# Editing a minibinder against an Hsp20/alpha crystallin family protein

The target was an Hsp20/alpha crystallin family protein from Symbiobacterium.

Target sequence: MTKGHHEPPAQRAGPPVDLVRRGDRLVLLASLPGVKPSDLRVSIVGDRQVLLEGTVAYRHPLPRENLSLNERTYGPFSRTVQLPLPVDAGAVAVSFQDGVLAVDMRVRAEAVRLSWQSKEVWGGDRPR

Starting binder sequence: ERYDFEPFSFGGYTFFVAVPSKDDKTYEYIVDLWDTLKNKFVAKLKTTFTYDENGKLKAKVEEL

All structures and binding changes described here came from computational prediction, and none was observed in an experiment.

Mutant 1. D4T/F16L was a predicted regression from the starting design, which remained the incumbent. The edits removed a negative charge from the binder's first strand and an aromatic ring from its second. Neither design could be placed reliably on the target, so contacts offered no explanation.

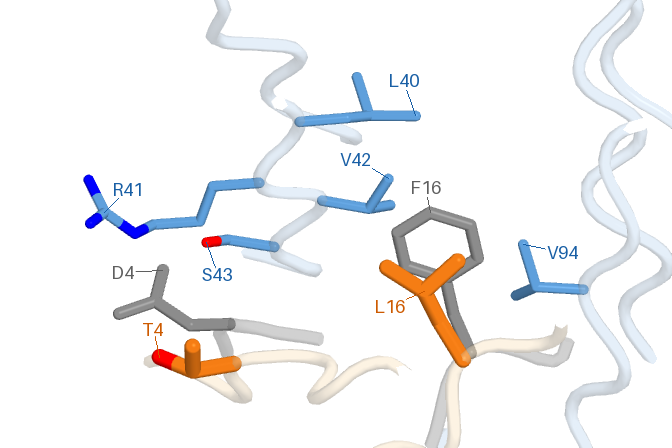
D4T/F16L near target L40, R41, V42, S43 and V94, with the old binder overlaid on the new pose, old side chains in gray, new ones in orange and target residues in blue. Here and below, any dashes link polar atoms that lie close in one sampled model; the description keeps to bonds found in a majority of the models.

Mutant 2. With F5Y installed, the design was modelled as an inferior binder, and the edit was dropped. It added a hydroxyl to a ring in the first strand. Such a group can be costly to bury without a hydrogen-bond partner, but the pose was still too uncertain to show whether that happened here.

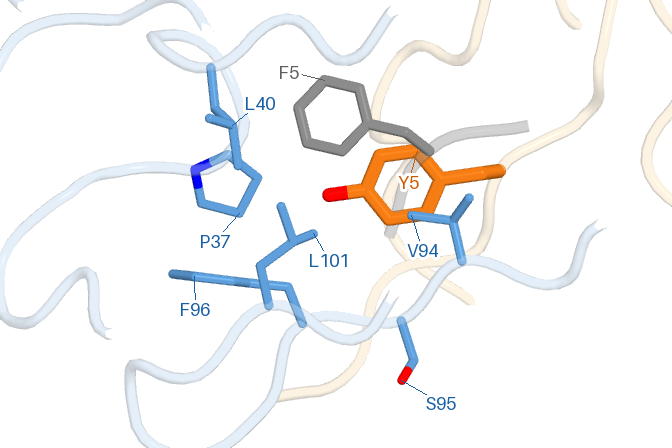
F5Y near target P37, L40, V94, S95, F96 and L101, with the old binder overlaid on the new pose.

Mutant 3. F16W/W34L was expected to lower affinity for the target, leaving the starting design in place. It enlarged a ring in the second strand and removed one from the third. With no trustworthy pose before or after, the loss could not be traced to either edit.

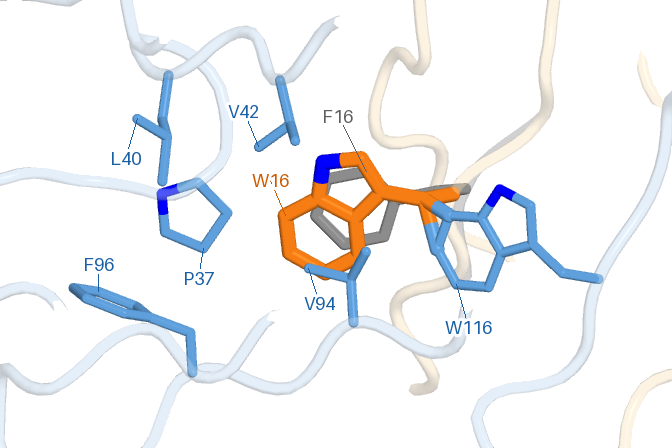
F16W near target P37, L40, V42, V94, F96 and W116, with the old binder overlaid on the new pose.

Mutant 4. T36V/L45V was a predicted improvement and became the incumbent. The binder now had a defined pose, in which its loop residue V36 rested against target A93, V94, A102 and D104 and made a backbone hydrogen bond to target S95. Valine has the shape of threonine with a methyl in place of the hydroxyl, which plausibly suited this largely nonpolar patch. V45, in the fourth strand, made no lasting contact with the target, but it might have acted through the binder's fold, so neither edit could take sole credit.

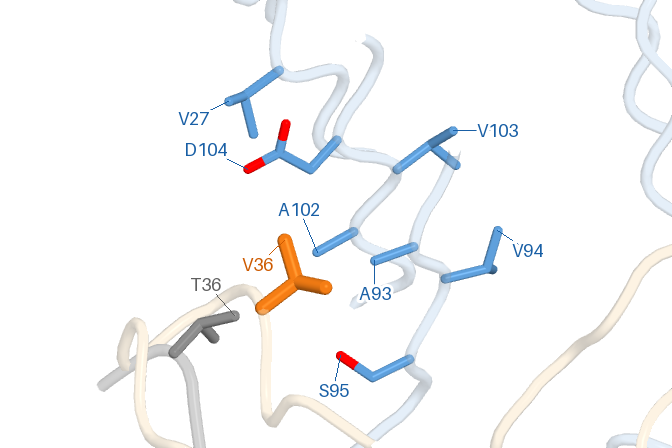
T36V near target V27, A93, V94, S95, A102, V103 and D104, with the old binder overlaid on the new pose.

Mutant 5. L37N gave an inferior binder in the model and was not kept. The loop leucine had lain against target V100 and A102, whereas asparagine only grazed these residues, L29 and S95. Elsewhere, binder P7 lost its contact with target P37. A polar amide was probably a poor substitute for leucine on so hydrophobic a surface.

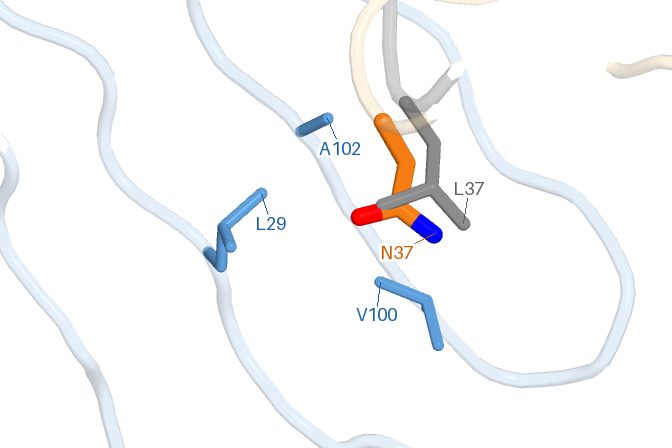
L37N beside target L29, V100 and A102.

Mutant 6. V36Y was expected to weaken binding, and the incumbent stood. Tyrosine lay against target V27, L29 and A102, giving up valine's contacts with A93, V94 and D104 and the backbone hydrogen bond to S95. Binder Y27 gained a contact with target R128, but this did not compensate. The ring seemed too large for the place valine had occupied.

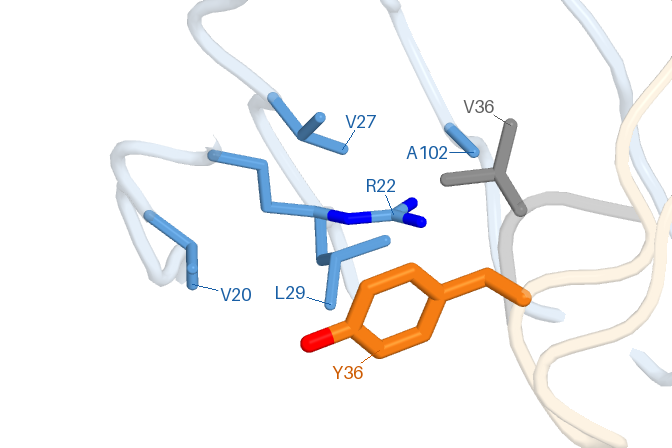
V36Y near target V20, R22, V27, L29 and A102, with the old binder overlaid on the new pose.

Mutant 7. A18L was a computed improvement on the incumbent and was carried forward. Alanine, in the second strand, had made no consistent contact with the target, and leucine just brushed target A89 and G90. Binder Y3 also came to rest against target I44, and binder G12 gained a backbone hydrogen bond to target Q97. Because the direct contact was so light, the larger side chain may have helped mainly by adjusting how the binder's strands sat on the target.

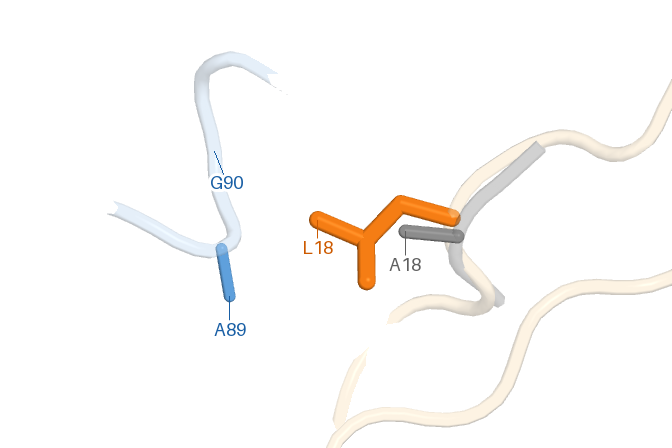
A18L beside target A89 and G90.

Mutant 8. With V36P in the loop, the design was predicted to be a poorer binder and was set aside. Proline still touched target A102 and D104, but it lost A93, V94 and the backbone hydrogen bond to S95. Proline restricts the backbone and has no amide hydrogen to donate, so being small and nonpolar was apparently not enough at this position.

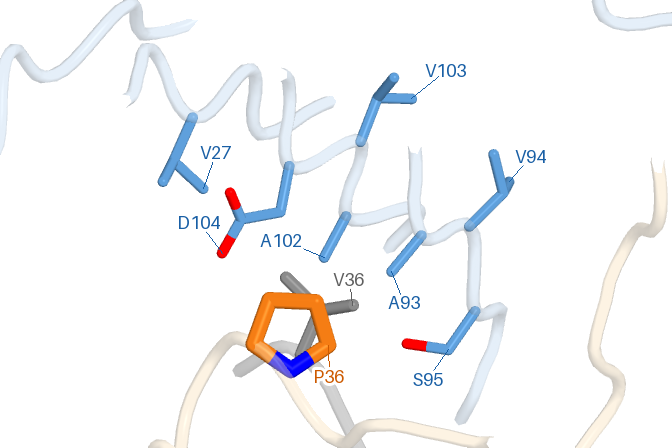
V36P near target V27, A93, V94, S95, A102, V103 and D104.

Mutant 9. F15Y/V36G was expected to reduce affinity, and neither edit was retained. In the second strand, tyrosine lay against target S95 just as phenylalanine had. Glycine preserved the backbone hydrogen bond to S95 but lost all of valine's packing. Binder W34 gained a contact with target A93 and binder N39 a hydrogen bond to target R22, while the G12 bond to target Q97 and the L37 contact with target L29 disappeared. The missing valine side chain was a likely cause, although F15Y could also have contributed.

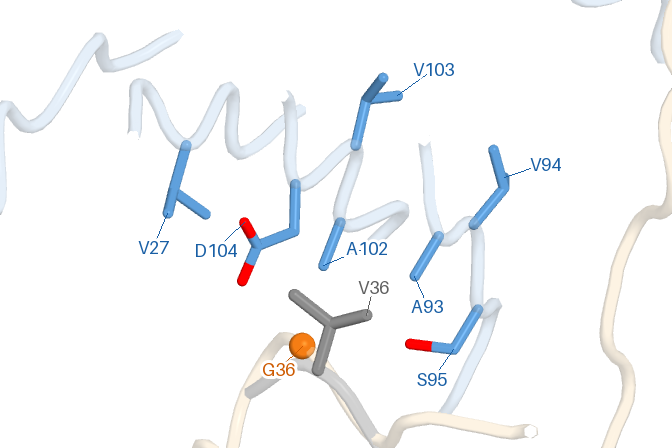
V36G near target V27, A93, V94, S95, A102, V103 and D104.

Mutant 10. R2I was a large predicted regression and was discarded. From the first strand, arginine had formed a salt bridge with target E53 and had both hydrogen-bonded to and lain against target S43. Isoleucine held no stable contact, and the bond from binder G12 to target Q97 was lost too. This polar site appeared to need the reach, charge and hydrogen-bond donors of arginine, none of which a short hydrophobic side chain could supply.

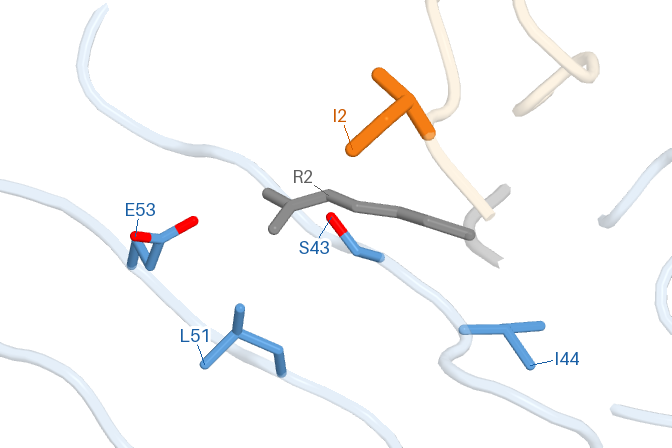
R2I near target S43, I44, L51 and E53.

Mutant 11. W34L, this time alone, yielded a roughly equivalent binder in the model, so the incumbent kept its tryptophan. Both side chains only skimmed target S95 from the third strand, suggesting that the large ring contributed little to the interface. This cast some suspicion on F16W in mutant 3, though that pair had been tested in a different background.

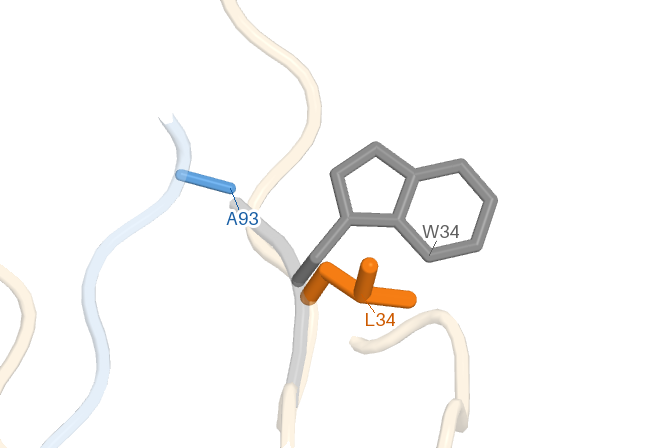
W34L near target A93.

Mutant 12. F15Y/D35T was expected to lower affinity and was not adopted. Tyrosine again kept the contact with target S95. In the third strand, aspartate had lightly touched target S95 and Q97, and threonine sat more closely against Q97. Binder L37 gained contact with target A102, but V36 lost target V94 and G12 lost its bond to Q97. Both mutants carrying F15Y had now fallen short, but it was never tested alone, so its share remained unknown.

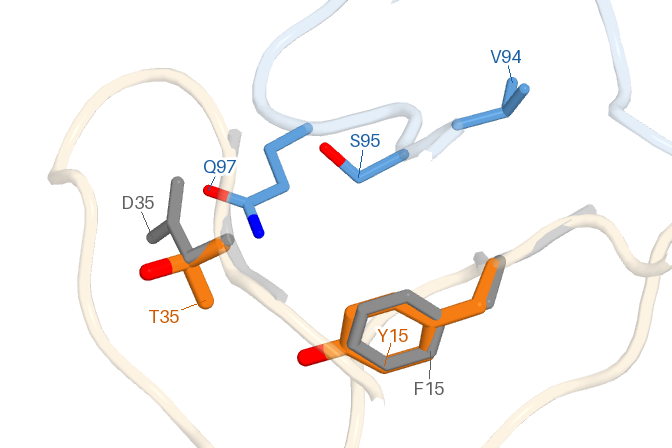
F15Y/D35T near target V94, S95 and Q97.

Mutant 13. E6W/Y13Q was a predicted step up and became the incumbent. Neither glutamate nor tryptophan at position 6, in the first strand, engaged the target consistently. In the second strand, Y13 had simply leaned on target Q97, whereas glutamine kept that contact and added a hydrogen bond, even as the one from binder G12 disappeared. Glutamine amides can both donate and accept hydrogen bonds, making this pairing a reasonable explanation, but the two edits were not separated.

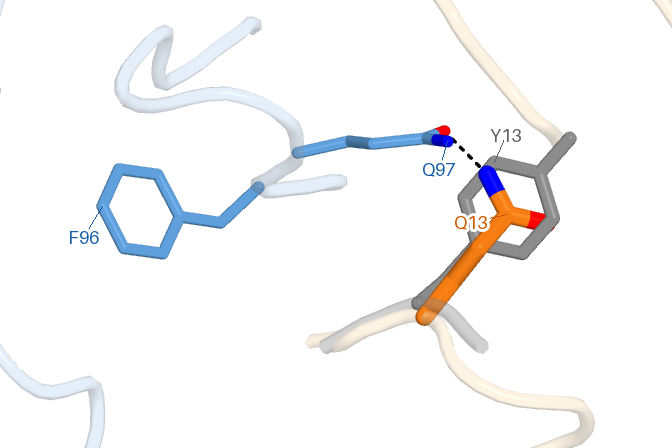
Y13Q beside target F96 and Q97.

Mutant 14. With F8I added, the design was modelled as a superior binder and took over as the incumbent. Neither side chain at this first-strand position had a persistent contact with the target. Nearby, binder W6 now lay against target R41, while Q13 lost its packing against target Q97 but kept the hydrogen bond. The benefit was presumably indirect: isoleucine favors strand conformations and may have helped position W6, whose ring can interact well with arginine.

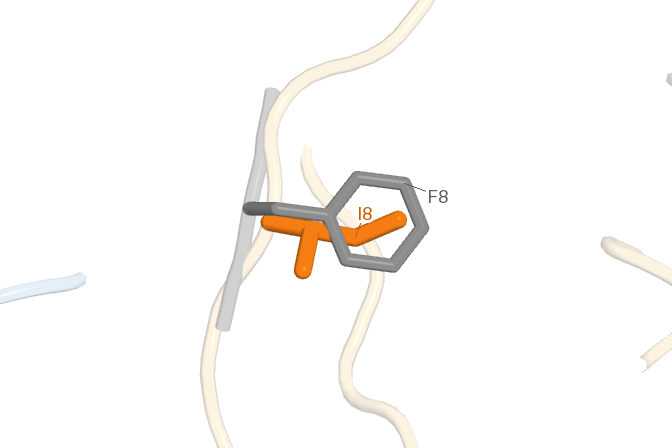
F8I, with no target residue close enough to be drawn.

Mutant 15. N39D was expected to leave affinity about the same and was not carried forward. Asparagine, at the fourth strand, had only just reached target R22 and R25. Aspartate formed salt bridges with both, but also brought its negative charge close to target D104. That repulsion, along with the cost of stripping water from charged groups, may have cancelled the attraction.

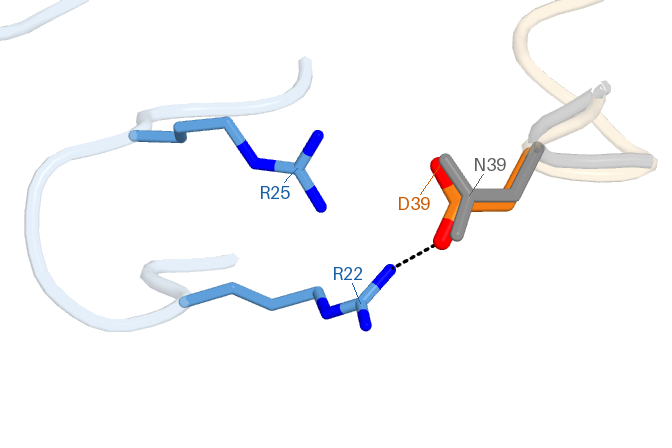
N39D beside target R22 and R25.

Mutant 16. E1G made essentially no predicted difference, and the incumbent stayed. The binder's first residue formed a backbone-to-backbone hydrogen bond with target G46 whether it was glutamate or glycine, as might be expected of a bond that needs no side chain. Binder Y3 lost its packing against target I44 at no evident cost.

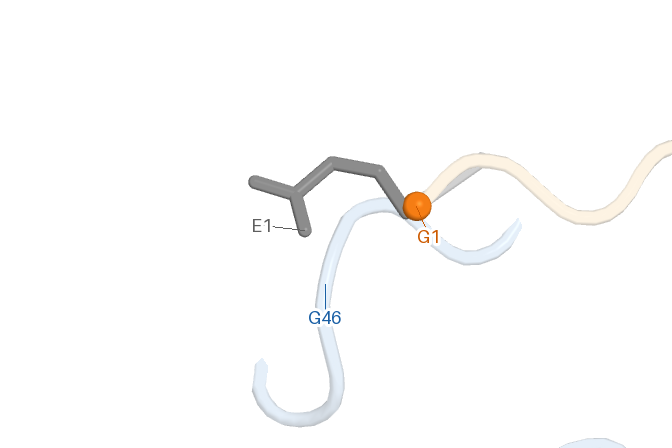
E1G beside target G46.

Mutant 17. W6S/L37Y produced an inferior binder in the model and was rejected. Serine lost tryptophan's contact with target R41. In the loop, leucine had covered target L29, V100 and A102, while tyrosine met only V100. Binder F16 gained a contact with target P37, which did not make up the difference. Both edits gave up packing, so either or both could have been responsible.

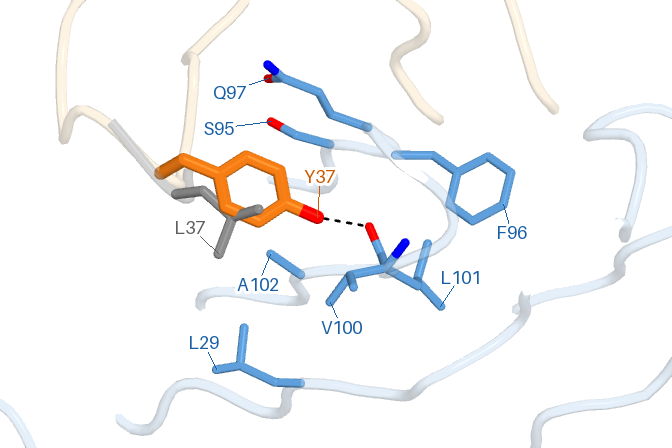
L37Y near target L29, S95, F96, Q97, V100, L101 and A102.

The best design overall was mutant 14, which carried E6W/F8I/Y13Q/A18L/T36V/L45V. It was predicted to bind far better than the starting design, and its interface was modelled with confidence.

Final binder sequence: ERYDFWPISFGGQTFFVLVPSKDDKTYEYIVDLWDVLKNKFVAKVKTTFTYDENGKLKAKVEEL

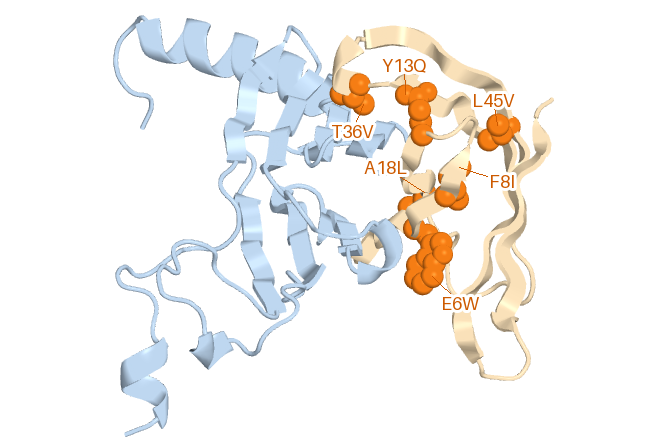
The whole final complex, with the target in pale blue, the binder in pale orange and side chains that differ from the start as orange spheres.

The predictions favored a binder that paired its strands with two target strands. Binder E1, Y3 and F5 made backbone hydrogen bonds to target G46, I44 and V42, while binder T14 and F16 did so to target F96 and V94. Aromatic side chains covered the hydrophobic surface there: F5 met target V42, I44 and V92, and F16 met L40, V42, V94 and L101. Binder Y3 lay against target I44 and A89, P7 and T14 against P37, and F15 against S95. No mutant that altered F5, F15 or F16 improved the prediction, although only F5Y was tested alone, and that was before a reliable pose existed.

In the binder's loop, the predictions favored aliphatic side chains of moderate size: valine at 36 for the patch around target A93, V94 and A102, and leucine at 37 for target L29, V100 and A102. At the polar sites, the clearest preference was for arginine at binder position 2, facing target S43 and E53, with binder D4 also hydrogen-bonding to S43. Glutamine at 13 opposite target Q97 and tryptophan at 6 opposite target R41 were favored as a pair. Leucine at 18 and isoleucine at 8 each helped despite little or no direct contact, and positions 1, 34 and 39 tolerated the replacements tried.

The predictions argued most strongly against replacing R2 with a short hydrophobic residue. They also disfavored tyrosine or proline at 36 and asparagine at 37, and less certainly glycine at 36 and tyrosine at 37. New salt bridges to target R22 and R25, made with a charge that also lay near target D104, brought no predicted gain.